# Nanobody mutations at an interface with archaeal Cas2

The target is the CRISPR-associated endoribonuclease Cas2 from Archaea: MIKLYVVLAYDVQFNRTNIFKTFCRQYLTWVQNSVFEGELKPTQFTILKDTLEDMIIEGENVRIWAIEDKKMLQLTCIGDSTPEKSNFI

The starting binder is a 118-residue nanobody (VHH): EVQLQASGGGLVQPGGSLRLSCAASGIISGLLQMSWYRQAPGKQREVVATIDSGGDLYYQDSVEGRFTISRDMAKNTVYLQMNSLKPEDTAVYFCNAEILRRKTVPYWGQGTQVTVSS

Computed backbone of the complex, before any changes:
Amino acid sequence: MIKLYVVLAYDVQFNRTNIFKTFCRQYLTWVQNSVFEGELKPTQFTILKDTLEDMIIEGENVRIWAIEDKKMLQLTCIGDSTPEKSNFI
Amino acid sequence: EVQLQASGGGLVQPGGSLRLSCAASGIISGLLQMSWYRQAPGKQREVVATIDSGGDLYYQDSVEGRFTISRDMAKNTVYLQMNSLKPEDTAVYFCNAEILRRKTVPYWGQGTQVTVSS
Repeated sequence: MIKLYVVLAYDVQFNRTNIFKTFCRQYLTWVQNSVFEGELKPTQFTILKDTLEDMIIEGENVRIWAIEDKKMLQLTCIGDSTPEKSNFI
Repeated sequence: EVQLQASGGGLVQPGGSLRLSCAASGIISGLLQMSWYRQAPGKQREVVATIDSGGDLYYQDSVEGRFTISRDMAKNTVYLQMNSLKPEDTAVYFCNAEILRRKTVPYWGQGTQVTVSS
């Protein structure tokens, strides 16, 4: 089964960040600053994209990076409190 | 198809308190969050406080510690308890609901005037 490695970042109004966090947590792992990552099946990725498209309002955006082979992605963490490396095992 | 009925505004002296109410009627399935906004004369409408469907809260910095948003799930009513009121809180206050249909759809109540005499 093909899985996608996904990195997602959203930029939404301050009073709306909690609804996006709650939704994204169902599919992905929180990294920092409204950034999420994780592996998804193609069907999960479609649901994620479609729901986020329906949730955003004018002036908001979501950026999503998806790659089939996460070994092609080099993660470098600089500074404290960056837990995202635990998701690469 | 969703209607919001706001009430509780009025005239109050600095340091006083008011409690605003916003009763929702109609089909509210898909409710994401409810908020209070305010608009002072000559200013843009701004969010004051928000409660989401899971109970998480947001407050604008200028009201945090003085205002409390809460919800009565049985009555589909959201409240804004406003304490330690200041002249700069004078505005028309609006209730808002965001509901997920095929897109996020905002619903607005009629404004209620809050006046804090200086």

Numbering runs sequentially along each chain, with no antibody scheme. The site covers two stretches of the target. In the first, loop residues Phe14, Asn15 and Arg16 lead into a helix carrying Asn18 and Ile19. In the second, helical Asp54 and Met55 precede Ile57 in a loop. At the start, the nanobody's CDR1, CDR2 and framework Val47 meet the first stretch, while CDR3 pairs Glu98 with target Arg16 and lies along the second.

All structures and binding effects described here are computed predictions, not measurements. Every mutation is in the nanobody, and each trial is compared with the baseline, the best design so far.

## Trial 1: p.Ser35Ile + p.Asp52Glu + p.Glu98Asp + p.Leu100Ile

The variant comes out far behind in the prediction, with no reliable placement on the target. In the baseline, Ser35 grazes target Asn15, Asp52 rests on target Ile19, Glu98 forms a salt bridge with target Arg16, and Leu100 lies against target Asp54 and Met55. The shorter Asp98 may fall short of the arginine, and Ile35 may crowd the polar asparagine, but neither is tested alone.

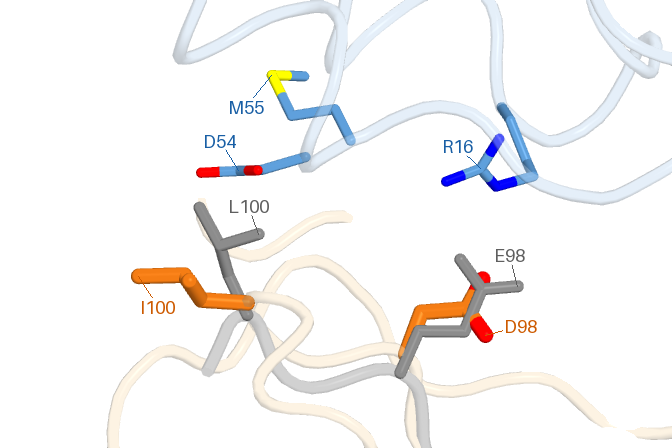
Close-up of p.Leu100Ile + p.Glu98Asp with target Arg16, Asp54 and Met55, showing old side chains in gray, new ones in orange and target residues in blue. In every panel, a dashed line is a polar contact in that particular model; the text goes by what most predictions agree on, which may be fewer bonds.

## Trial 2: p.Leu32Phe + p.Tyr58His + p.Glu98Arg + p.Lys103Thr

This set falls far behind and yields no dependable complex. Arg98 puts a positive charge where glutamate paired with target Arg16, so repulsion is plausible. His58 also offers a smaller ring to target Phe14 and Asn15, while the other mutations alter Leu32's contact with target Ile19 and Lys103's faint one with target Asp54.

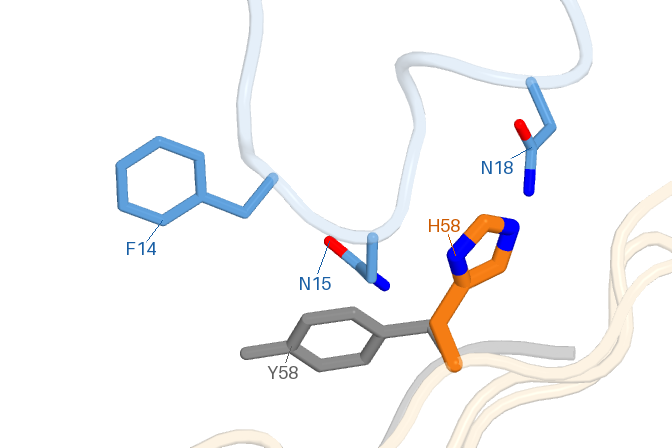
Close-up of p.Tyr58His with target Phe14, Asn15 and Asn18.

## Trial 3: p.Leu32Val + p.Thr50Lys + p.Asp56Met + p.Tyr58Asp

The prediction puts this variant far behind, without settling on a binding mode. In CDR2, a long lysine replaces the threonine that hydrogen-bonds to target Asn15, methionine replaces the aspartate against target Asn18, and Asp58 removes the ring over target Phe14. In CDR1, Val32 has less reach toward target Ile19. Any of these could contribute.

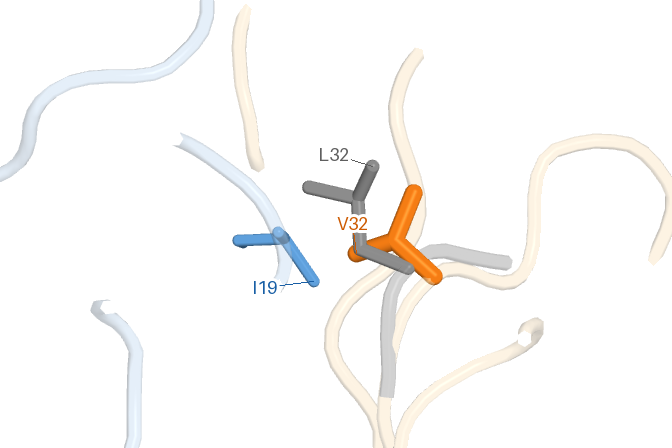
Close-up of p.Leu32Val with target Ile19.

## Trial 4: p.Asp56Asn + p.Pro106Gln

The pair comes out ahead in the prediction and becomes the baseline. Asn56 in CDR2 sits against target Asn18 as the aspartate did, with a similar shape but no charge. Gln106 in CDR3 just reaches target Ile57, where proline had no lasting contact. These small differences do not explain the gain or show which mutation supplies it.

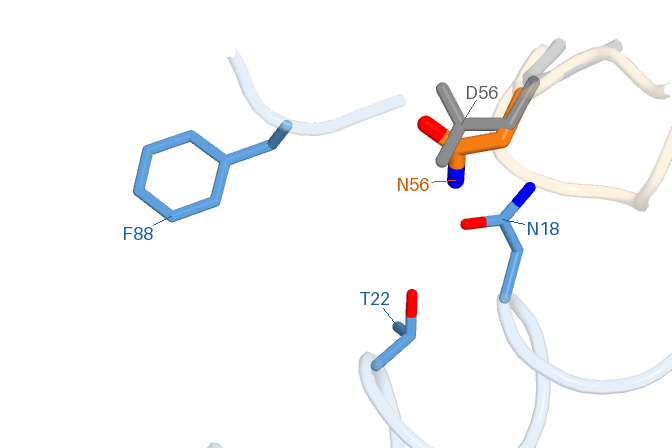
Close-up of p.Asp56Asn with target Asn18, Thr22 and Phe88.

## Trial 5: p.Leu32Val + p.Gln33Lys + p.Asp52Glu + p.Leu100Pro

This combination lands far behind, and its position on the target is uncertain. Baseline Gln33 in CDR1 hydrogen-bonds to the backbone of target Asn15 and touches target Arg16 and Ile19, so lysine there may be repelled by the arginine. Pro100 could bend CDR3 away from target Asp54 and Met55. Val32 and Glu52 also change residues that lie on target Ile19.

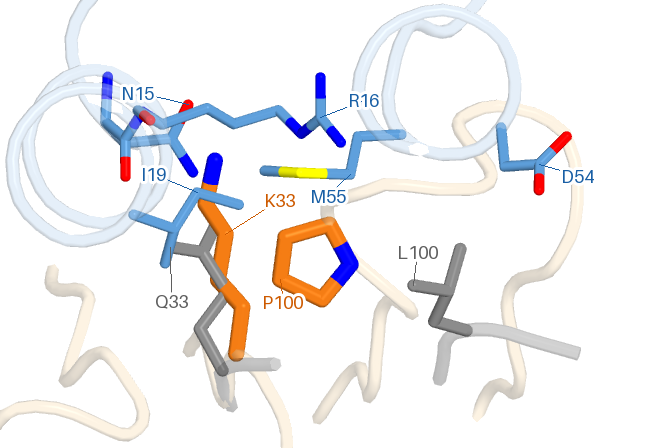
Close-up of p.Leu100Pro + p.Gln33Lys with target Asn15, Arg16, Ile19, Asp54 and Met55.

## Trial 6: p.Asn56Gly + p.Leu100Ile

The variant comes out about level, and the baseline stays. Ile100 covers target Asp54 and Met55 as leucine does, while Gly56 keeps only a trace of the contact with target Asn18. The side chain at 56 therefore seems dispensable, and p.Leu100Ile is unlikely to account for trial 1 by itself.

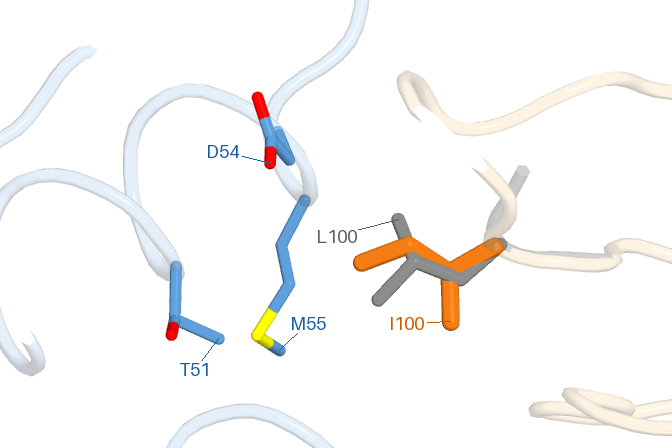
Close-up of p.Leu100Ile with target Thr51, Asp54 and Met55.

## Trial 7: p.Gln33Leu + p.Tyr59Trp + p.Glu98Gln + p.Leu100Trp

Together these come out ahead in the prediction, and all four enter the baseline. Trp100 spreads its larger ring over target Thr51 as well as Asp54 and Met55. Gln98 replaces the salt bridge to target Arg16 with a hydrogen bond, which suggests that a negative charge is optional there. Leu33 keeps target Ile19 but gives up glutamine's contacts with target Asn15 and Arg16. Trp59 in CDR2 newly brushes target Phe14.

Unchanged residues adjust too. Tyr58 gains a hydrogen bond to target Asn18, Lys103 settles against target Asp54, and Val47 shifts from target Asn15 to Phe14. Asp52 leaves target Ile19, and Thr104 loses a hydrogen bond to the backbone of target Asp54, though their backbone-to-backbone bond remains. The gain belongs to the set as a whole.

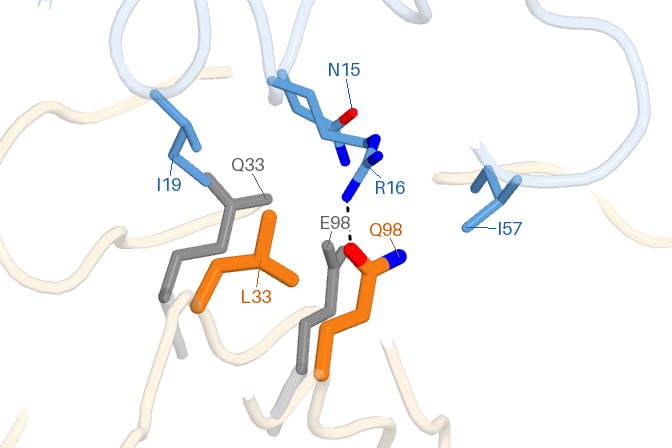
Close-up of p.Gln33Leu + p.Glu98Gln with target Asn15, Arg16, Ile19 and Ile57.

## Trial 8: p.Asn56Ser + p.Tyr58Trp

The prediction places this pair far behind. Trp58 still covers target Phe14 and Asn15 but loses tyrosine's hydrogen bond to target Asn18, and Val47 parts from target Phe14. Ser56 and Asp52 each gain a hydrogen bond to target Asn18 without rescuing the design. Since position 56 tolerated glycine, a poor fit of the bulkier Trp58 is the likelier cause.

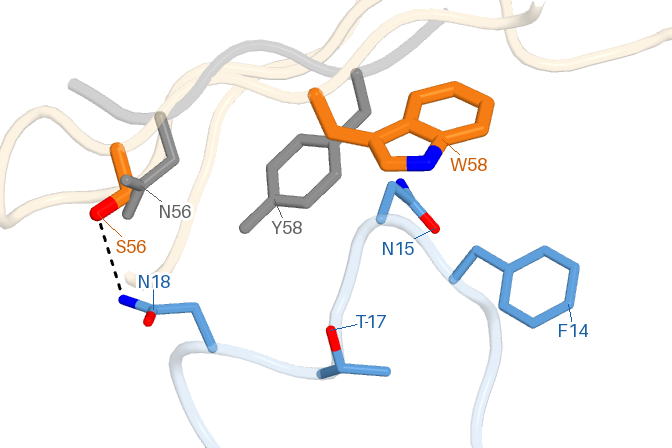
Close-up of p.Tyr58Trp + p.Asn56Ser with target Phe14, Asn15, Thr17 and Asn18.

## Trial 9: p.Trp100Phe + p.Lys103Arg

Neither ahead nor behind in the prediction, this pair is not kept. Phe100 reaches target Thr51, Asp54 and Met55 just as tryptophan does, so either ring seems to serve. Arg103 keeps the positive charge but touches target Asp54 more lightly, and Asp52 returns to target Ile19.

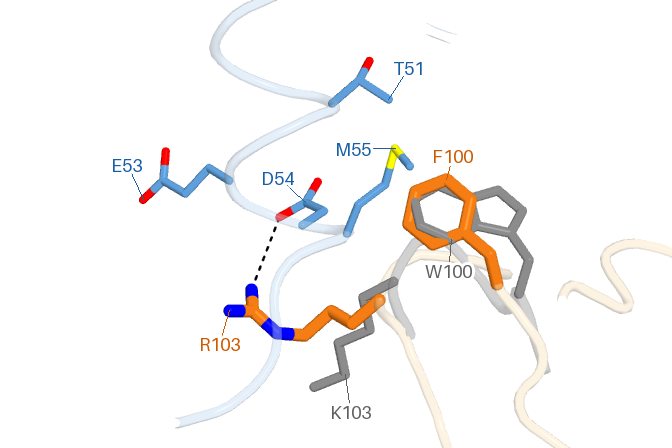
Close-up of p.Trp100Phe + p.Lys103Arg with target Thr51, Glu53, Asp54 and Met55.

## Trial 10: p.Leu32Asn + p.Lys103Ser

The result is far behind the baseline, with no credible docked arrangement. Ser103 removes a long, positive side chain from beside target Asp54. Leu32 only skims target Ile19 by now, so any harm from the polar Asn32 might instead come through the shape of CDR1.

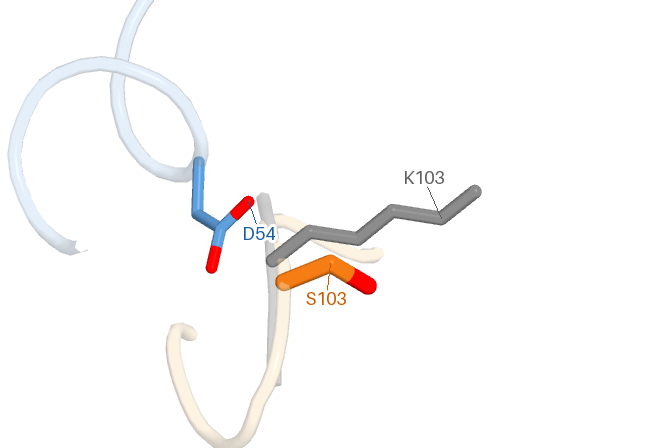
Close-up of p.Lys103Ser with target Asp54.

## Trial 11: p.Thr50Val + p.Arg102Gln

These mutations come out far behind and leave the complex unresolved. Valine keeps threonine's bulk beside target Asn15 but cannot form its hydrogen bond, which may leave the asparagine's amide covered and unpaired. Gln102 removes a positive charge that sits at the edge of contact with target Asp54. The two effects cannot be separated.

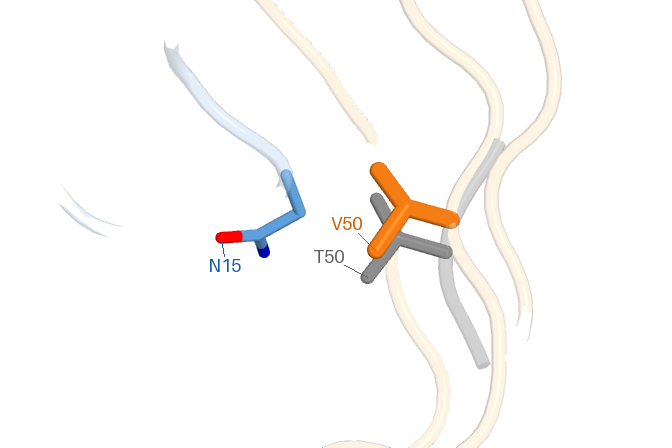
Close-up of p.Thr50Val with target Asn15.

## Trial 12: p.Leu33Phe + p.Thr104Ile

Far behind in the prediction, this variant has no trustworthy bound structure. Baseline Thr104 pairs its backbone with that of target Asp54, hydrogen-bonds to the backbone of target Met55 and leans on target Ile57. Isoleucine lacks the hydroxyl that probably secures this arrangement. Phe33 may also be too large for leucine's place against target Ile19.

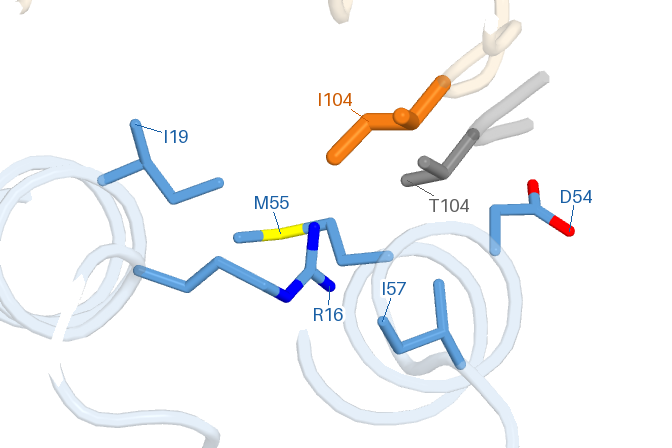
Close-up of p.Thr104Ile with target Arg16, Ile19, Asp54, Met55 and Ile57.

## Trial 13: p.Ser35Asn + p.Tyr58Val + p.Trp100Arg + p.Thr104Pro

The variant comes out behind, though it still docks. Arg100 makes no lasting contact where tryptophan covered target Thr51, Asp54 and Met55. Pro104, with neither a backbone NH nor a hydroxyl, keeps only the contact with target Ile57. Val58 stays on target Phe14 and Asn15 but loses the bond to Asn18. The gains apparently do not compensate: Asn35 hydrogen-bonds to target Asn15, Val47 touches that residue, and Arg101 meets target Ile19 and Met55.

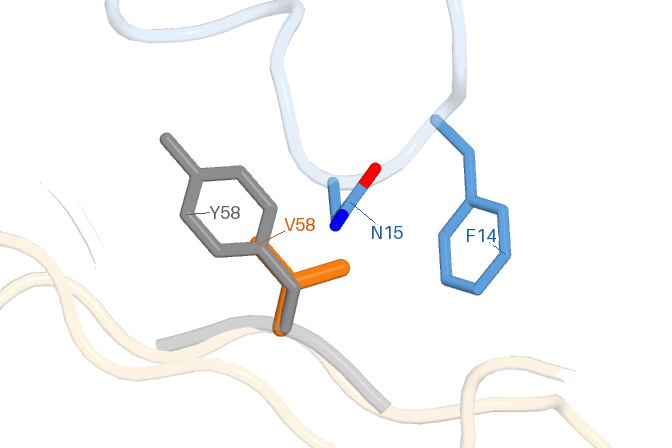
Close-up of p.Tyr58Val with target Phe14 and Asn15.

## Trial 14: p.Tyr58Arg + p.Thr104Arg

The double arginine variant trails far behind in the prediction and cannot be placed with confidence. Flexible, charged side chains replace both the ring on target Phe14 and Asn15 and the compact threonine bonded to the backbone of target Asp54 and Met55. Either spot may depend on a close fit that arginine cannot reproduce.

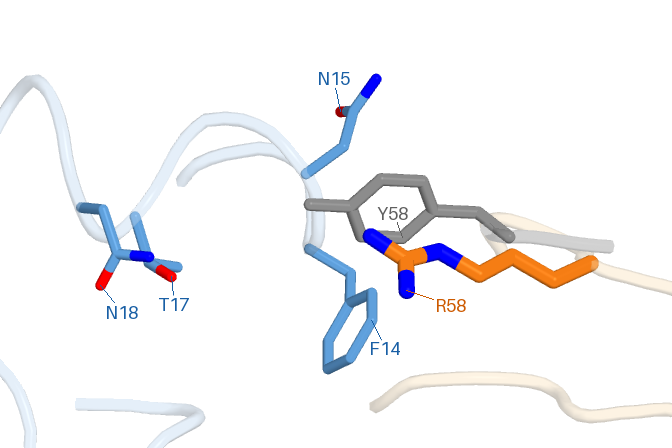
Close-up of p.Tyr58Arg with target Phe14, Asn15, Thr17 and Asn18.

## Trial 15: p.Asp52Leu + p.Tyr58Asp + p.Lys103Val + p.Thr104Ile

This set finishes far behind, with no convincing orientation on the target. Asp58 removes the aromatic contact with target Phe14, while Val103 and Ile104 strip the charge and hydroxyl from beside target Asp54 and Met55. Leu52 replaces a residue only marginally in contact with target Asn18. Both stretches of the site are probably disturbed at once.

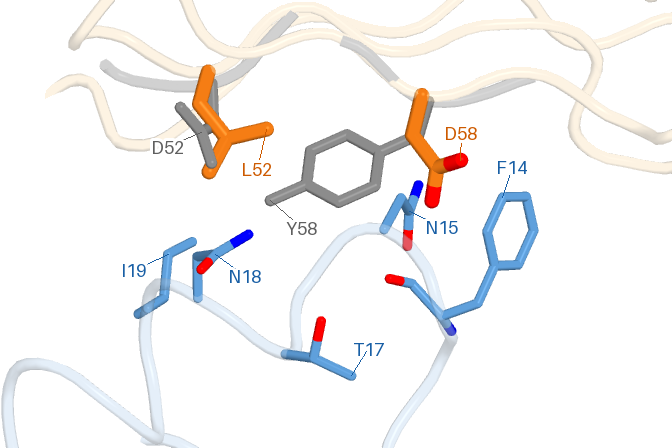
Close-up of p.Tyr58Asp + p.Asp52Leu with target Phe14, Asn15, Thr17, Asn18 and Ile19.

## Trial 16: p.Thr50Gly + p.Lys103Arg

The prediction puts this pair ahead, making it the new baseline. Gly50 gives up threonine's hydrogen bond and packing with target Asn15, but Ser35 now hydrogen-bonds to that residue and Leu33 rests against it. Framework Tyr37 also gains a hydrogen bond to target Gln13. Removing the side chain may let the target loop settle closer, which the valine and lysine tried earlier would not allow. Arg103 lies on target Asp54 as lysine did and brought no evident gain in trial 9, so Gly50 is the likelier contributor, although it is not tested alone.

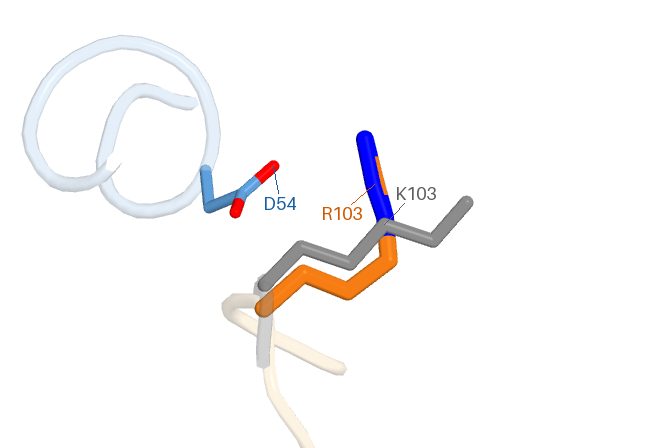
Close-up of p.Lys103Arg with target Asp54.

## Trial 17: p.Leu57Gly + p.Arg103Ile

Here the variant drops far behind. Ile103 still touches target Asp54 but offers it no complementary charge. Gly57 loses leucine's slight contact with target Ile89, and both its neighbors let go of target Asn18: Asn56 loses its packing and Tyr58 its hydrogen bond. Glycine may loosen this part of CDR2.

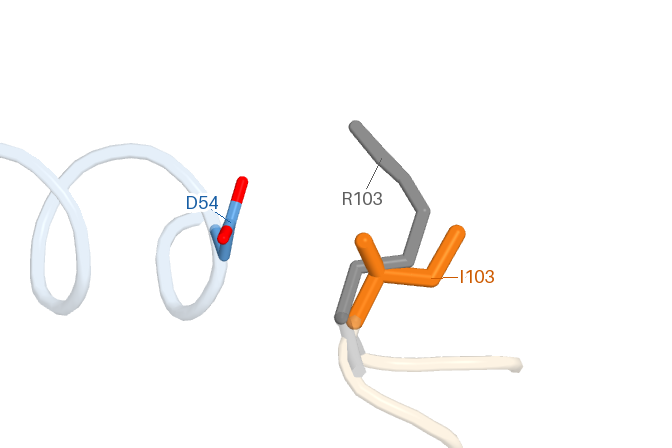
Close-up of p.Arg103Ile with target Asp54.

## Trial 18: p.Leu33Asp + p.Leu57Met

The pair comes out far behind in the prediction, and no reliable complex emerges. Asp33 puts a charge where leucine lies against target Asn15, and shielding that charge from water could be costly. Met57 is a milder change, at a position that only grazes target Ile89, but its share is unknown.

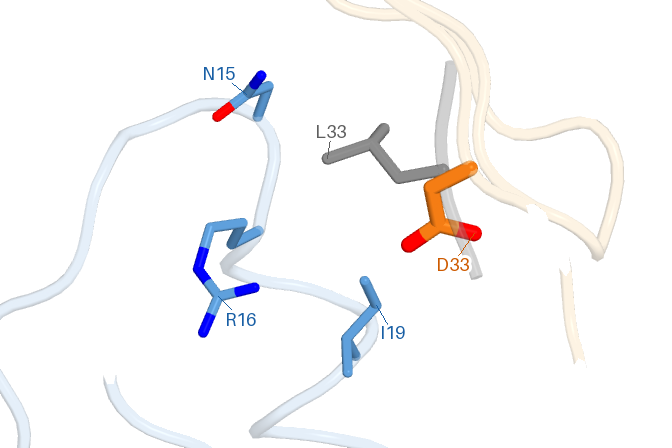
Close-up of p.Leu33Asp with target Asn15, Arg16 and Ile19.

## Trial 19: p.Arg102Lys + p.Arg103His

The variant is roughly even with the baseline and is not carried forward. Lys102 only brushes target Asp54, where arginine forms a salt bridge, and His103 keeps the contact that Arg103 makes with the same residue. That particular salt bridge thus seems dispensable, at least while a positive charge remains nearby.

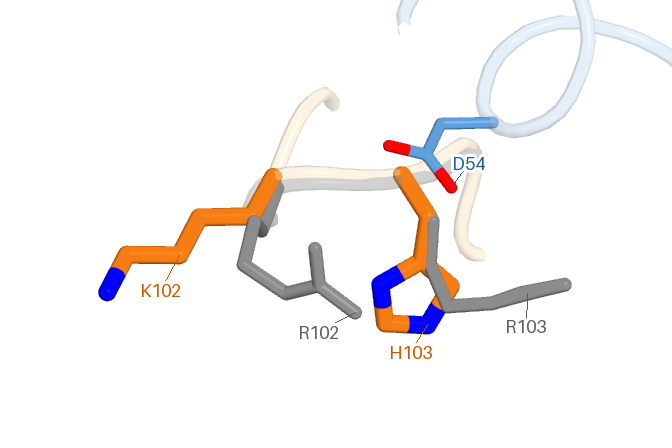
Close-up of p.Arg103His + p.Arg102Lys with target Asp54.

## The resulting design

The best design is the baseline from trial 16: EVQLQASGGGLVQPGGSLRLSCAASGIISGLLLMSWYRQAPGKQREVVAGIDSGGNLYWQDSVEGRFTISRDMAKNTVYLQMNSLKPEDTAVYFCNAQIWRRRTVQYWGQGTQVTVSS

It carries p.Gln33Leu + p.Thr50Gly + p.Asp56Asn + p.Tyr59Trp + p.Glu98Gln + p.Leu100Trp + p.Lys103Arg + p.Pro106Gln. It comes out far ahead of the starting nanobody in the prediction, with a confidently modelled interface.

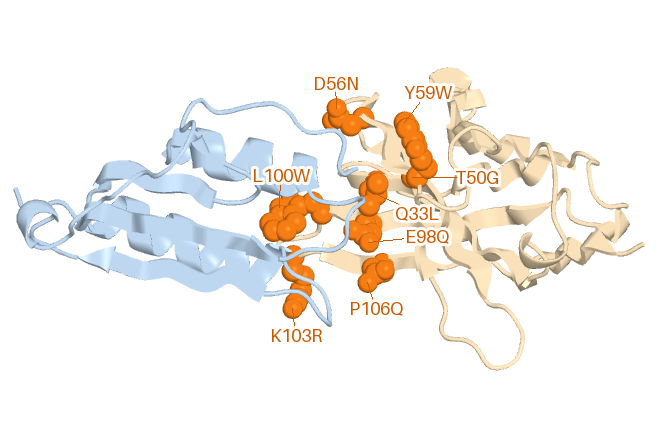
The whole final complex, with the target in pale blue, the binder in pale orange and side chains that differ from the start as orange spheres.

## What this target wants from a binder

Along the target's Gln13 to Asn18 stretch, the predictions favor tyrosine at binder position 58, covering Phe14 and Asn15 and hydrogen-bonding to Asn18. They favor room at binder position 50, with Ser35 and Leu33 meeting target Asn15 and Tyr37 bonding to target Gln13. Binder Val47 and Gln60 add packing on target Phe14, and Trp59 on target Ile89. For target Arg16, a neutral hydrogen-bonding partner such as binder Gln98 appears sufficient.

At target Asp54, Met55 and Ile57, the predictions favor binder Thr104 with its bonds to the target backbone, a hydrophobic residue at 100 (tryptophan and phenylalanine fare alike), a positive residue at 102, and arginine, lysine or histidine at 103.

Every variant that replaces binder Leu32, Asp52, Leu57, Tyr58 or Thr104 falls behind. So do those with a charge at binder position 33, valine or lysine at 50, arginine at 98 or 100, or a small polar or aliphatic residue at 103. These mutations always come with others, so they are patterns to avoid rather than individually established causes.